The target is the TATA-box-binding protein of Tetranychus urticae.

Target sequence: MKYLQENCSIANIVTSFTLNNKLSREKIKEKFQFIEYPQRFSGGILKYLDGCLLIFDSGKIIVTGVQNISTAMILIDRFCSRYSDDIKYSTHKIVNITVCSQISGEFDYQKLLHHPGSSYEPELFPGIHLKLDKSKVIYIIFRTGKIIITGLKDLESIPDYCDLFDYEIRMKFI

Starting antibody Fv, numbered sequentially along each chain: VH: EVKLVESGGDLVKPGGSLKLSCAASGFIFSERDMSWVRQTPDKRLEWVATINPDGGSTYYPDSVKGRFTISRDNAKNTLYLQIDSLKSEDTAIYFCARLGLVKAFQYWGQGTSVTVSS VL: DIVMTQSPATLSVTPGDRVSLSCRASQTIGLNLHWYQQKSHESPRLLIKFVDMSNSGIPSRFSGSGSGSDFTLSINSVEPEDVGVYYCQNSNKGVYTFGGGTKLEIK

Structure prediction before any mutation:
């Protein structure tokens, strides 16, 4: 039997950074002329080929669209360096990790709908949303066997949540 | 890198008390089940305590229930074991261990030695 | 409590041998059985989860089998670094009990 961890790849890491001071929107626009400020979003958006920064006047910055932490660190360091000599991040934390994997072989998608942790609203979204514990981690399972694991807070926990799925669903339930 | 470092093991007399500590790093401590497992001089392994992430639930085997108290300080990333009414049978190396979601002990510290002798 | 019985107590082998270590539960535990290796002067290391699920980084020569109350850890070609004590652990019903261990030695 192929275990879920054997097919895993990291799809996205979302990291929050707290800077040592507030930011001036006027100065951000001066230094980063391609920044976007969409209507009904409280911050600016800097898009790059390898990731994206969501920049808030409070000094909070969200880095997303990256597949490893080192890319997030490069993006935040580049921002701080260009903005001013004295702005630095003081803390950071991973807010979310999203992992993609594949269930090997045939599985009973209809039986999975009856699991007590399942919810399925096909008019809104074509996948089953499944919770297996009290954490924020959610498994999203499609009829093709594609599975997304999201709500993870650190990379070292990925094997644990793959094992939990393999044990509770593939070995015990379906 | 997950790291667990125990301390507080000592030579104590029967009837005494001891508090063990385990410093955790390399993972989000406040989201994990944590356990203590001991190894007696004859090399047998015995689970002695488990605590859930927020500290609201604790579990013990009957052999130590009432004498052992597991606790945690999530702000300090530290796990504790209070051992009261020590008996010679409590002589062991005490390991701090992280209990996986699938109820296997995934990571172990190097242990701290407790000797109960008069 | 569920008693875990391991046999043999000691197993002396030549490198390259195929070996099997037995673990028996006093009542059925389904698939709730895990295996550990402890080398001299080290902490235990998780080898196998849920009877046959290899832990990350464990050599492919280690494999597990069994169900219910009878379980086996197999090493298909023993290497000198495999010397140590092997423990099985029950996790059924939230009570964690270990077998007494099997010591693996090289002749």
């Amino acid at each position: 039997m192929k275990y879920l961890q054997e097919n895993c790849s990291i799809a996205n890491i979302v990291t929050s950074f707290t800077l040592n001071n507030k930011l001036s929107r006027e100065k951000i626009k001066e230094k980063f002329q391609f920044i976007e400020y969409p209507q009904r979003f409280s911050g600016g958006i800097l898009k790059y080929l390898d990731g994206c920064l969501l920049i808030f006047d409070s000094g909070k910055i969200i880095v997303t669209g990256v597949q490893n932490i080192s890319t997030a660190m490069i993006l935040i360091d580049r921002f701080c360096s260009r903005y001013s000599d004295d702005i630095k991040y003081s803390t950071h934390k991973i807010v979310n990790i999203t992992v993609c994997s594949q269930i090997s072989g045939e599985f009973d998608y209809q039986k999975l709908l009856h699991h007590p942790g399942s919810s399925y609203e096909p008019e809104l979204f074509p996948g089953i949303h499944l919770k297996l514990d009290k954490s924020k981690v959610i498994y999203i399972i499609f009829r093709t066997g594609k599975i997304i694991i999201t709500g993870l807070k650190d990379l070292e926990s990925i094997p644990d949540y793959c094992d939990l799925f393999d044990y509770e669903i593939r070995m015990k339930f379906i | 890198e997950v790291k667990l470092v125990e301390s507080g093991g000592d030579l104590v007399k029967p009837g005494g008390s001891l508090k063990l500590s385990c410093a955790a790093s390399g993972f989000i401590f406040s989201e994990r089940d944590m356990s203590w497992v001991r190894q007696t001089p004859d090399k047998r392994l015995e689970w002695v305590a488990t605590i859930n992430p927020d500290g609201g639930s604790t579990y013990y085997p009957d052999s130590v229930k009432g004498r052992f108290t597991i606790s945690r300080d999530n702000a300090k990333n530290t796990l504790y074991l209070q051992i009261d009414s020590l008996k010679s049978e409590d002589t062991a190396i005490y390991f701090c261990a992280r209990l996986g979601l699938v109820k296997a002990f995934q990571y172990w510290g190097q242990g701290t030695s407790v000797t109960v002798s008069s | 409590d569920i008693v875990m019985t391991q046999s043999p107590a000691t197993l002396s082998v030549t490198p390259g041998d195929r070996v099997s270590l037995s673990c028996r539960a006093s009542q059925t535990i389904g698939l709730n059985l895990h295996w550990y290796q402890q080398k001299s002067h080290e902490s235990p290391r998780l080898l196998i989860k849920f009877v046959d699920m290899s832990n990350s980084g464990i050599p492919s020569r280690f494999s597990g089998s069994g169900s219910g109350s009878d379980f086996t850890l197999s090493i298909n070609s023993v290497e000198p670094e495999d010397v140590g004590v092997y423990y099985c652990q029950n996790s059924n019903k939230g009570v964690y009990t270990f077998g007494g261990g099997t010591k693996l030695e090289i002749k």

Nothing here is measured in an assay: all structures and effects on binding are computed predictions.

The first step makes light N32D in CDR-L1, and predicted affinity stands above that of the starting design. Light Asn32 hydrogen-bonds to target Tyr167; aspartate keeps that bond and also packs against the tyrosine. A carboxylate is a good acceptor for a tyrosine hydroxyl, which may explain the gain. This variant becomes the working design.

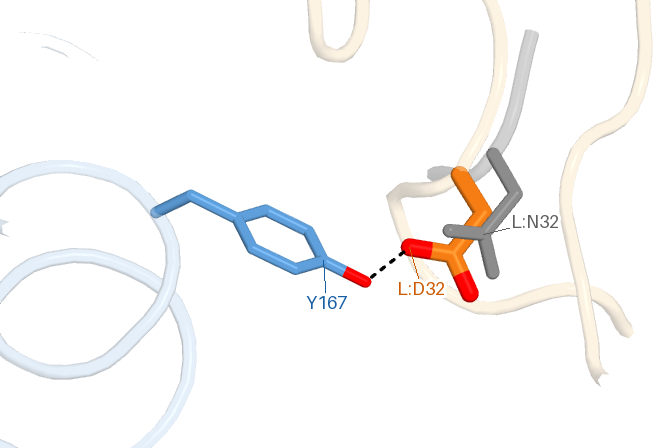
Light N32D beside target Tyr167, with the old side chain in gray, the new one in orange and the target in blue. Each close-up shows one of several predicted models, with close polar atoms joined by dashes; the text goes by what most predictions agree on, which may be fewer bonds.

For heavy G100S in CDR-H3 together with light G30R in CDR-L1, the computed binding verdict is favorable. Neither glycine has a steady partner. Heavy Ser100 only grazes target Asp160, while light Arg30 lies against target Met171 and hydrogen-bonds to its backbone. The arginine makes more visible contacts, but a paired change cannot show which mutation helps. Both are carried forward.

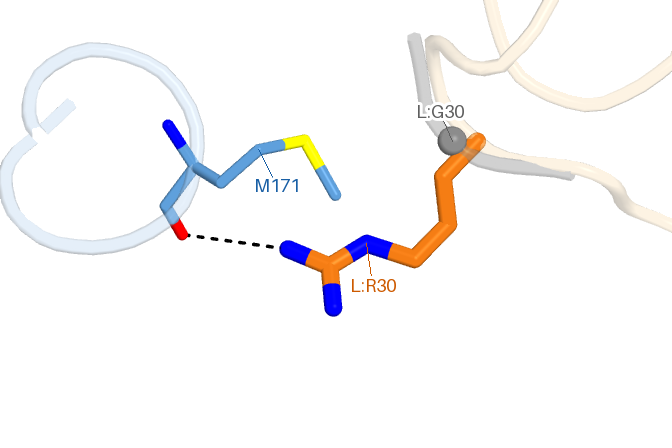
Light G30R with target Met171.

According to the structural model, light L31W leaves binding about the same. In CDR-L1, leucine rests against target Arg170 and Met171, whereas tryptophan meets Tyr167 and Met171. Light Phe50 gains contact with target Asp163, but light Arg30 loses its hydrogen bond and light Asp52 its salt bridge to target Arg170. The larger ring seems merely to trade contacts, and leucine stays.

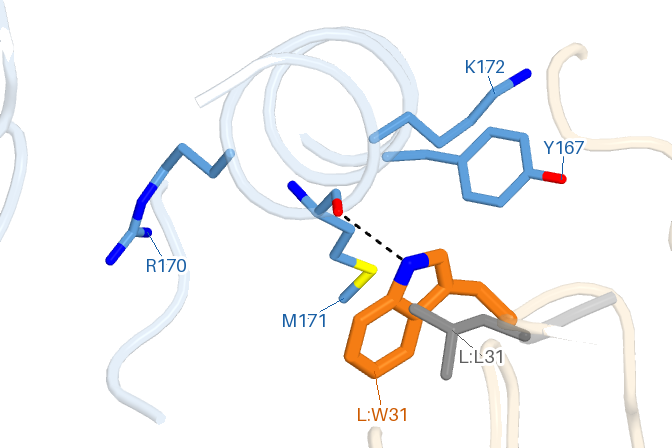
Light L31W with target Tyr167, Arg170, Met171 and Lys172.

The next step pairs heavy L101E with light R30L, and the predicted effect on binding is strongly unfavorable. In the working design, heavy Leu101 of CDR-H3 nestles against target Asp160, Tyr161 and Leu164, and light Arg30 holds target Met171. The variant cannot be placed reliably on the target, so its contacts are unknown. Glutamate plausibly suits a partly hydrophobic, partly acidic patch poorly, though the light-chain change may contribute. Neither mutation is kept.

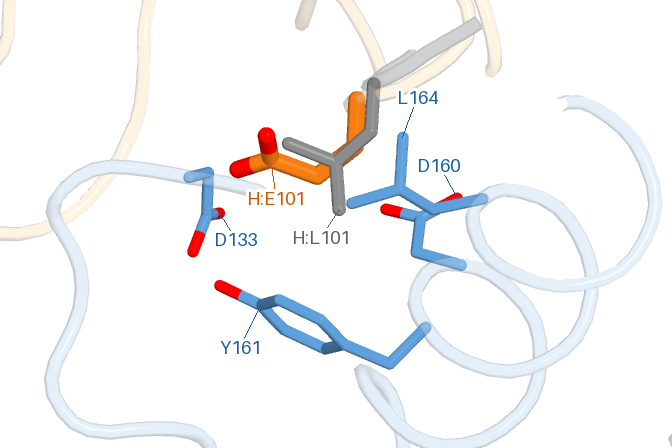
Heavy L101E with target Asp133, Asp160, Tyr161 and Leu164.

After heavy L101V alone, modelled affinity falls far below that of the working design. Valine still touches target Asp160 and Tyr161 but, one carbon shorter, misses Leu164. Packing also disappears between heavy Val102 and target Tyr167, light Leu31 and target Arg170, and light Lys49 and target Asp163. A new salt bridge from heavy Arg32 to target Asp154 does not compensate. Hydrophobicity without reach appears insufficient, so leucine remains.

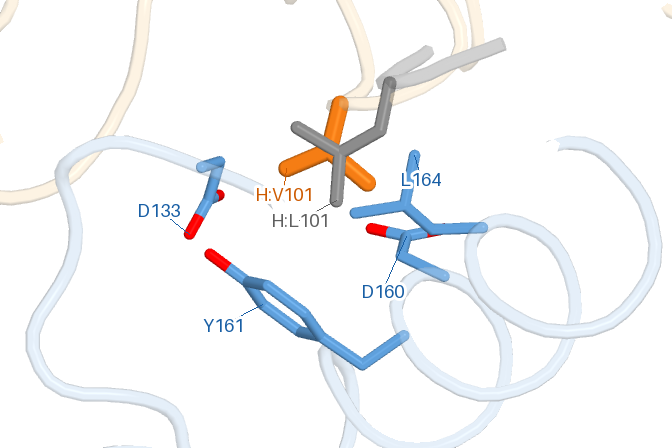
Heavy L101V with target Asp133, Asp160, Tyr161 and Leu164.

Turning to heavy L101Y, the predicted verdict on binding is strongly unfavorable. Despite its size, tyrosine also contacts target Asp160 and Tyr161 without engaging Leu164. Light Arg30 loses its hydrogen bond, and light Leu31 and Asp52 lose their hold on target Arg170. With both a smaller and a larger side chain faring badly, leucine's shape probably matters, and it is retained.

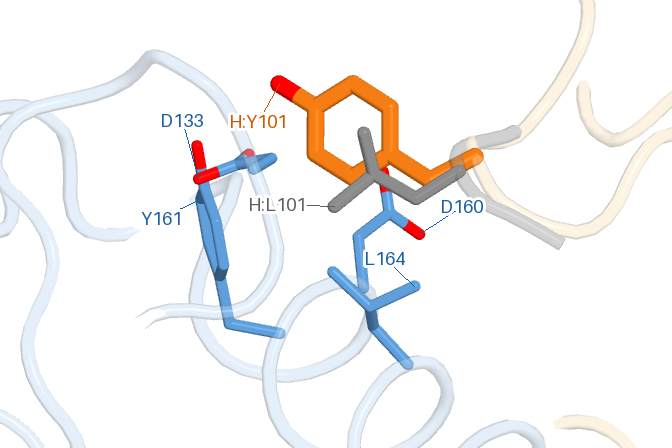
Heavy L101Y with target Asp133, Asp160, Tyr161 and Leu164.

In the model, combining heavy R98G with light S56A decreases binding. Heavy Arg98, at the base of CDR-H3, forms salt bridges with target Glu156 and Asp160, and glycine offers no replacement. Heavy Arg32 also loses its bridge to target Glu156, although heavy Tyr107 gains a hydrogen bond there. In CDR-L2, light Ser56 gives up only a faint touch on target Gln5. Lost charge pairing is thus the likelier cause, though it is not isolated. Both mutations are dropped.

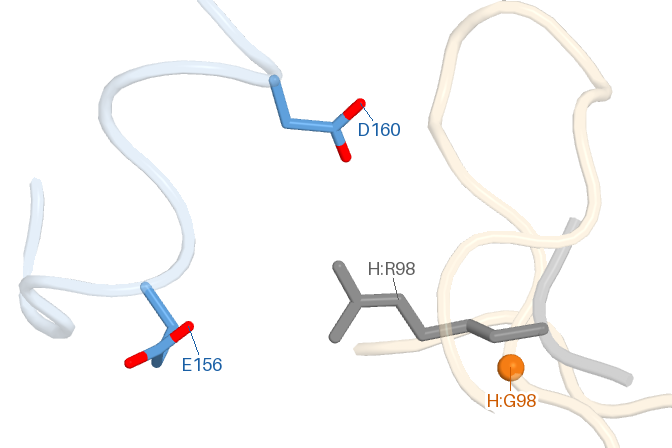
Heavy R98G with target Glu156 and Asp160.

For heavy F27H with heavy S100A, the expected effect on binding is unfavorable. In CDR-H1, heavy Phe27 packs against target Glu156, which histidine scarcely reaches. Heavy Ala100 brushes target Asp160 much as serine does. Nearby, heavy Arg32 exchanges its salt bridge with target Asp160 for one with Asp154, and contacts gained by heavy Tyr107 and light Met53 do not rescue the variant. The phenyl ring may help position its loop, but either mutation could be responsible. The working design is unchanged.

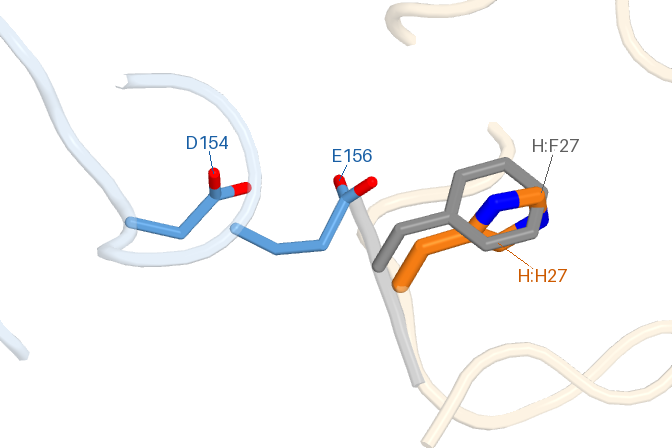
Heavy F27H with target Asp154 and Glu156.

With heavy S57E and light M53K, predicted affinity rises above that of the working design. Heavy Ser57 in CDR-H2 has no lasting contact, whereas glutamate forms a salt bridge with target Lys134. Light Met53 in CDR-L2 packs against target Tyr3 and Asp166, with a backbone hydrogen bond to Tyr3. Lysine lacks that bond but packs against target Tyr3 and Asp163 and forms salt bridges with Asp163 and Asp166. Light Phe50 also gains contact with target Asp163. Lysine plausibly suits this acidic spot because it offers a long, methionine-like stem with a positive tip. Both mutations join the working design.

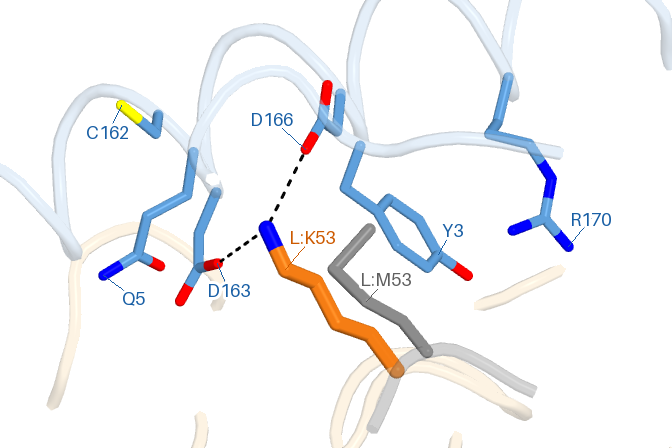
Light M53K among target residues including Tyr3, Asp163 and Asp166.

Looking at heavy E57L, we find a neutral computed verdict on binding. The salt bridge to target Lys134 gives way to a glancing contact at no evident cost. This suggests that the bridge is worth little and that light Lys53 supplies more of the previous gain. Glutamate stays, since leucine offers no advantage.

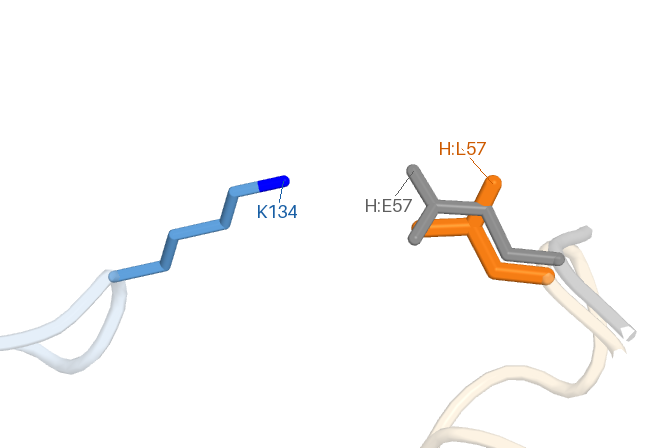
Heavy E57L with target Lys134.

The model predicts that heavy Q106S with light R30G leaves binding essentially unaffected. Serine in CDR-H3 loses the glutamine's hydrogen bond to target Asp160, and the return to glycine removes both the packing and the hydrogen bond at target Met171. These contacts appear dispensable here, a reason not to credit light Arg30 alone for the second step. Neither mutation is adopted.

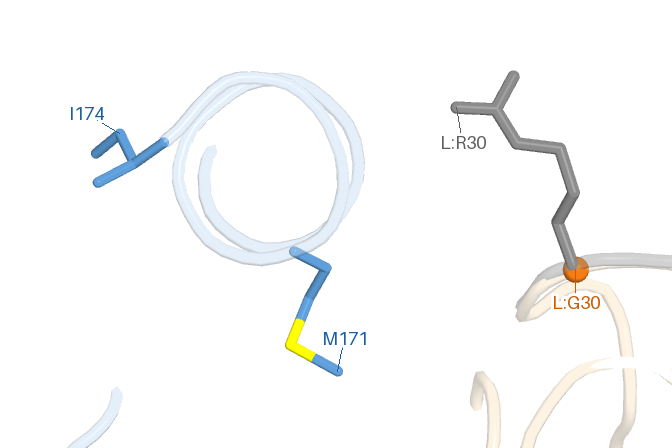
Light R30G with target Met171 and Ile174.

The computed effect of heavy L101H with light D52R on binding is unfavorable. Histidine preserves leucine's packing partners, including target Leu164, and adds hydrogen bonds to Asp160 and Tyr161. However, heavy Arg98 loses its bridge to target Asp160. Light Asp52 hydrogen-bonds to target Tyr3 and pairs with Arg170; its replacement only skims target Tyr3 and Met171, and light Arg30 lets go of Met171. Repulsion from target Arg170 and competition for Asp160 are both plausible, and this step cannot separate them. Both mutations are discarded.

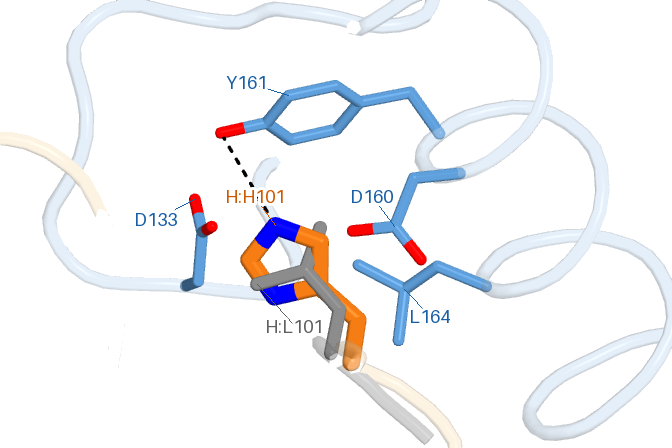
Heavy L101H with target Asp133, Asp160, Tyr161 and Leu164.

After light V95R in CDR-L3, expected affinity stands about level with that of the working design. Neither valine nor arginine makes steady contact with the target, so the added charge apparently finds no partner. Valine is kept.

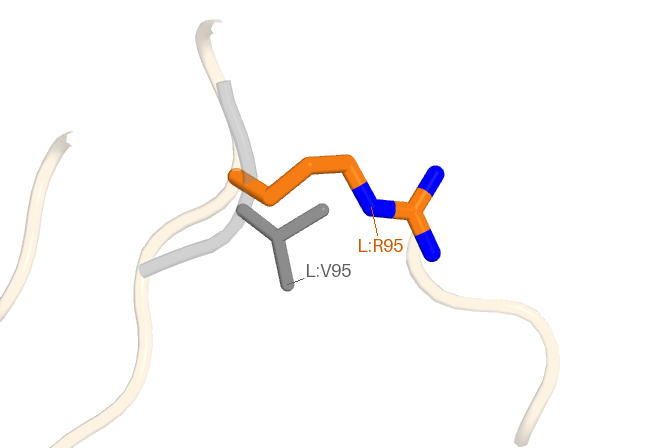
Light V95R, with no target residue close enough to be drawn.

For heavy Q106S on its own, the predicted binding verdict is neutral. The hydrogen bond to target Asp160 again disappears, perhaps harmlessly because heavy Arg32 and Arg98 already engage that carboxylate. Glutamine remains.

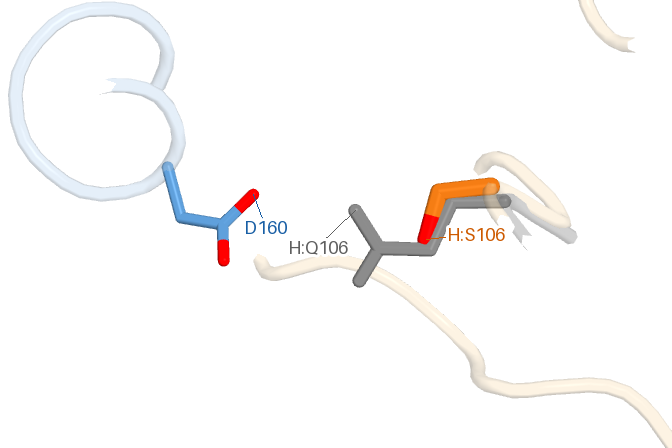
Heavy Q106S with target Asp160.

The best design overall is the one reached in the ninth step, carrying heavy S57E and G100S and light G30R, N32D and M53K. It is predicted to bind far better than the starting antibody, and its interface is modelled with confidence.

Final sequence: VH: EVKLVESGGDLVKPGGSLKLSCAASGFIFSERDMSWVRQTPDKRLEWVATINPDGGETYYPDSVKGRFTISRDNAKNTLYLQIDSLKSEDTAIYFCARLSLVKAFQYWGQGTSVTVSS VL: DIVMTQSPATLSVTPGDRVSLSCRASQTIRLDLHWYQQKSHESPRLLIKFVDKSNSGIPSRFSGSGSGSDFTLSINSVEPEDVGVYYCQNSNKGVYTFGGGTKLEIK

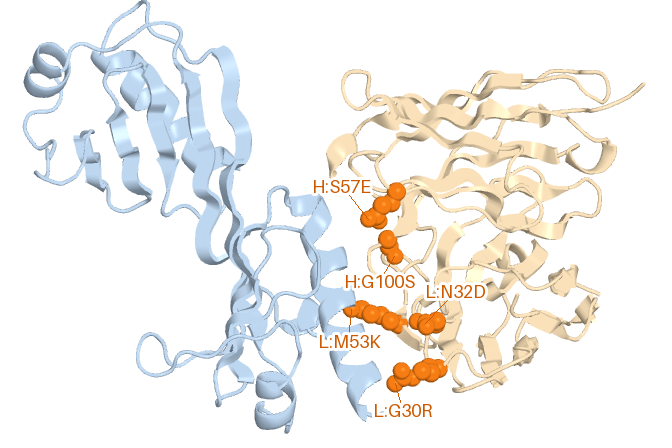
The whole final complex, with the target in pale blue, the binder in pale orange and the side chains that differ from the start as orange spheres.

Against this target, the predictions favor positive side chains facing the acidic helical surface, around a closely fitted hydrophobic contact. Heavy Arg32 and Arg98 pair with target Glu156 and Asp160, light Lys49 with target Asp163, and light Lys53 with target Asp163 and Asp166. Heavy position 101 favors leucine, which reaches target Leu164 as well as Tyr161. Heavy Val102 and light Phe50 supply nonpolar packing against target Tyr167, and light Leu31 does so at target Met171. Acidic residues suit sites with a specific partner: light Asp32 for target Tyr167, and light Asp52 for target Tyr3 and Arg170.

The predictions argue most clearly against valine or tyrosine at heavy position 101. On the weaker evidence of paired mutations, they also discourage glutamate or histidine there, removing heavy Arg98 or Phe27, and reversing the charge of light Asp52. Heavy positions 57 and 106 and light positions 30, 31 and 95 each tolerate at least one substitution, so a visible contact is not always one that predicted binding depends on.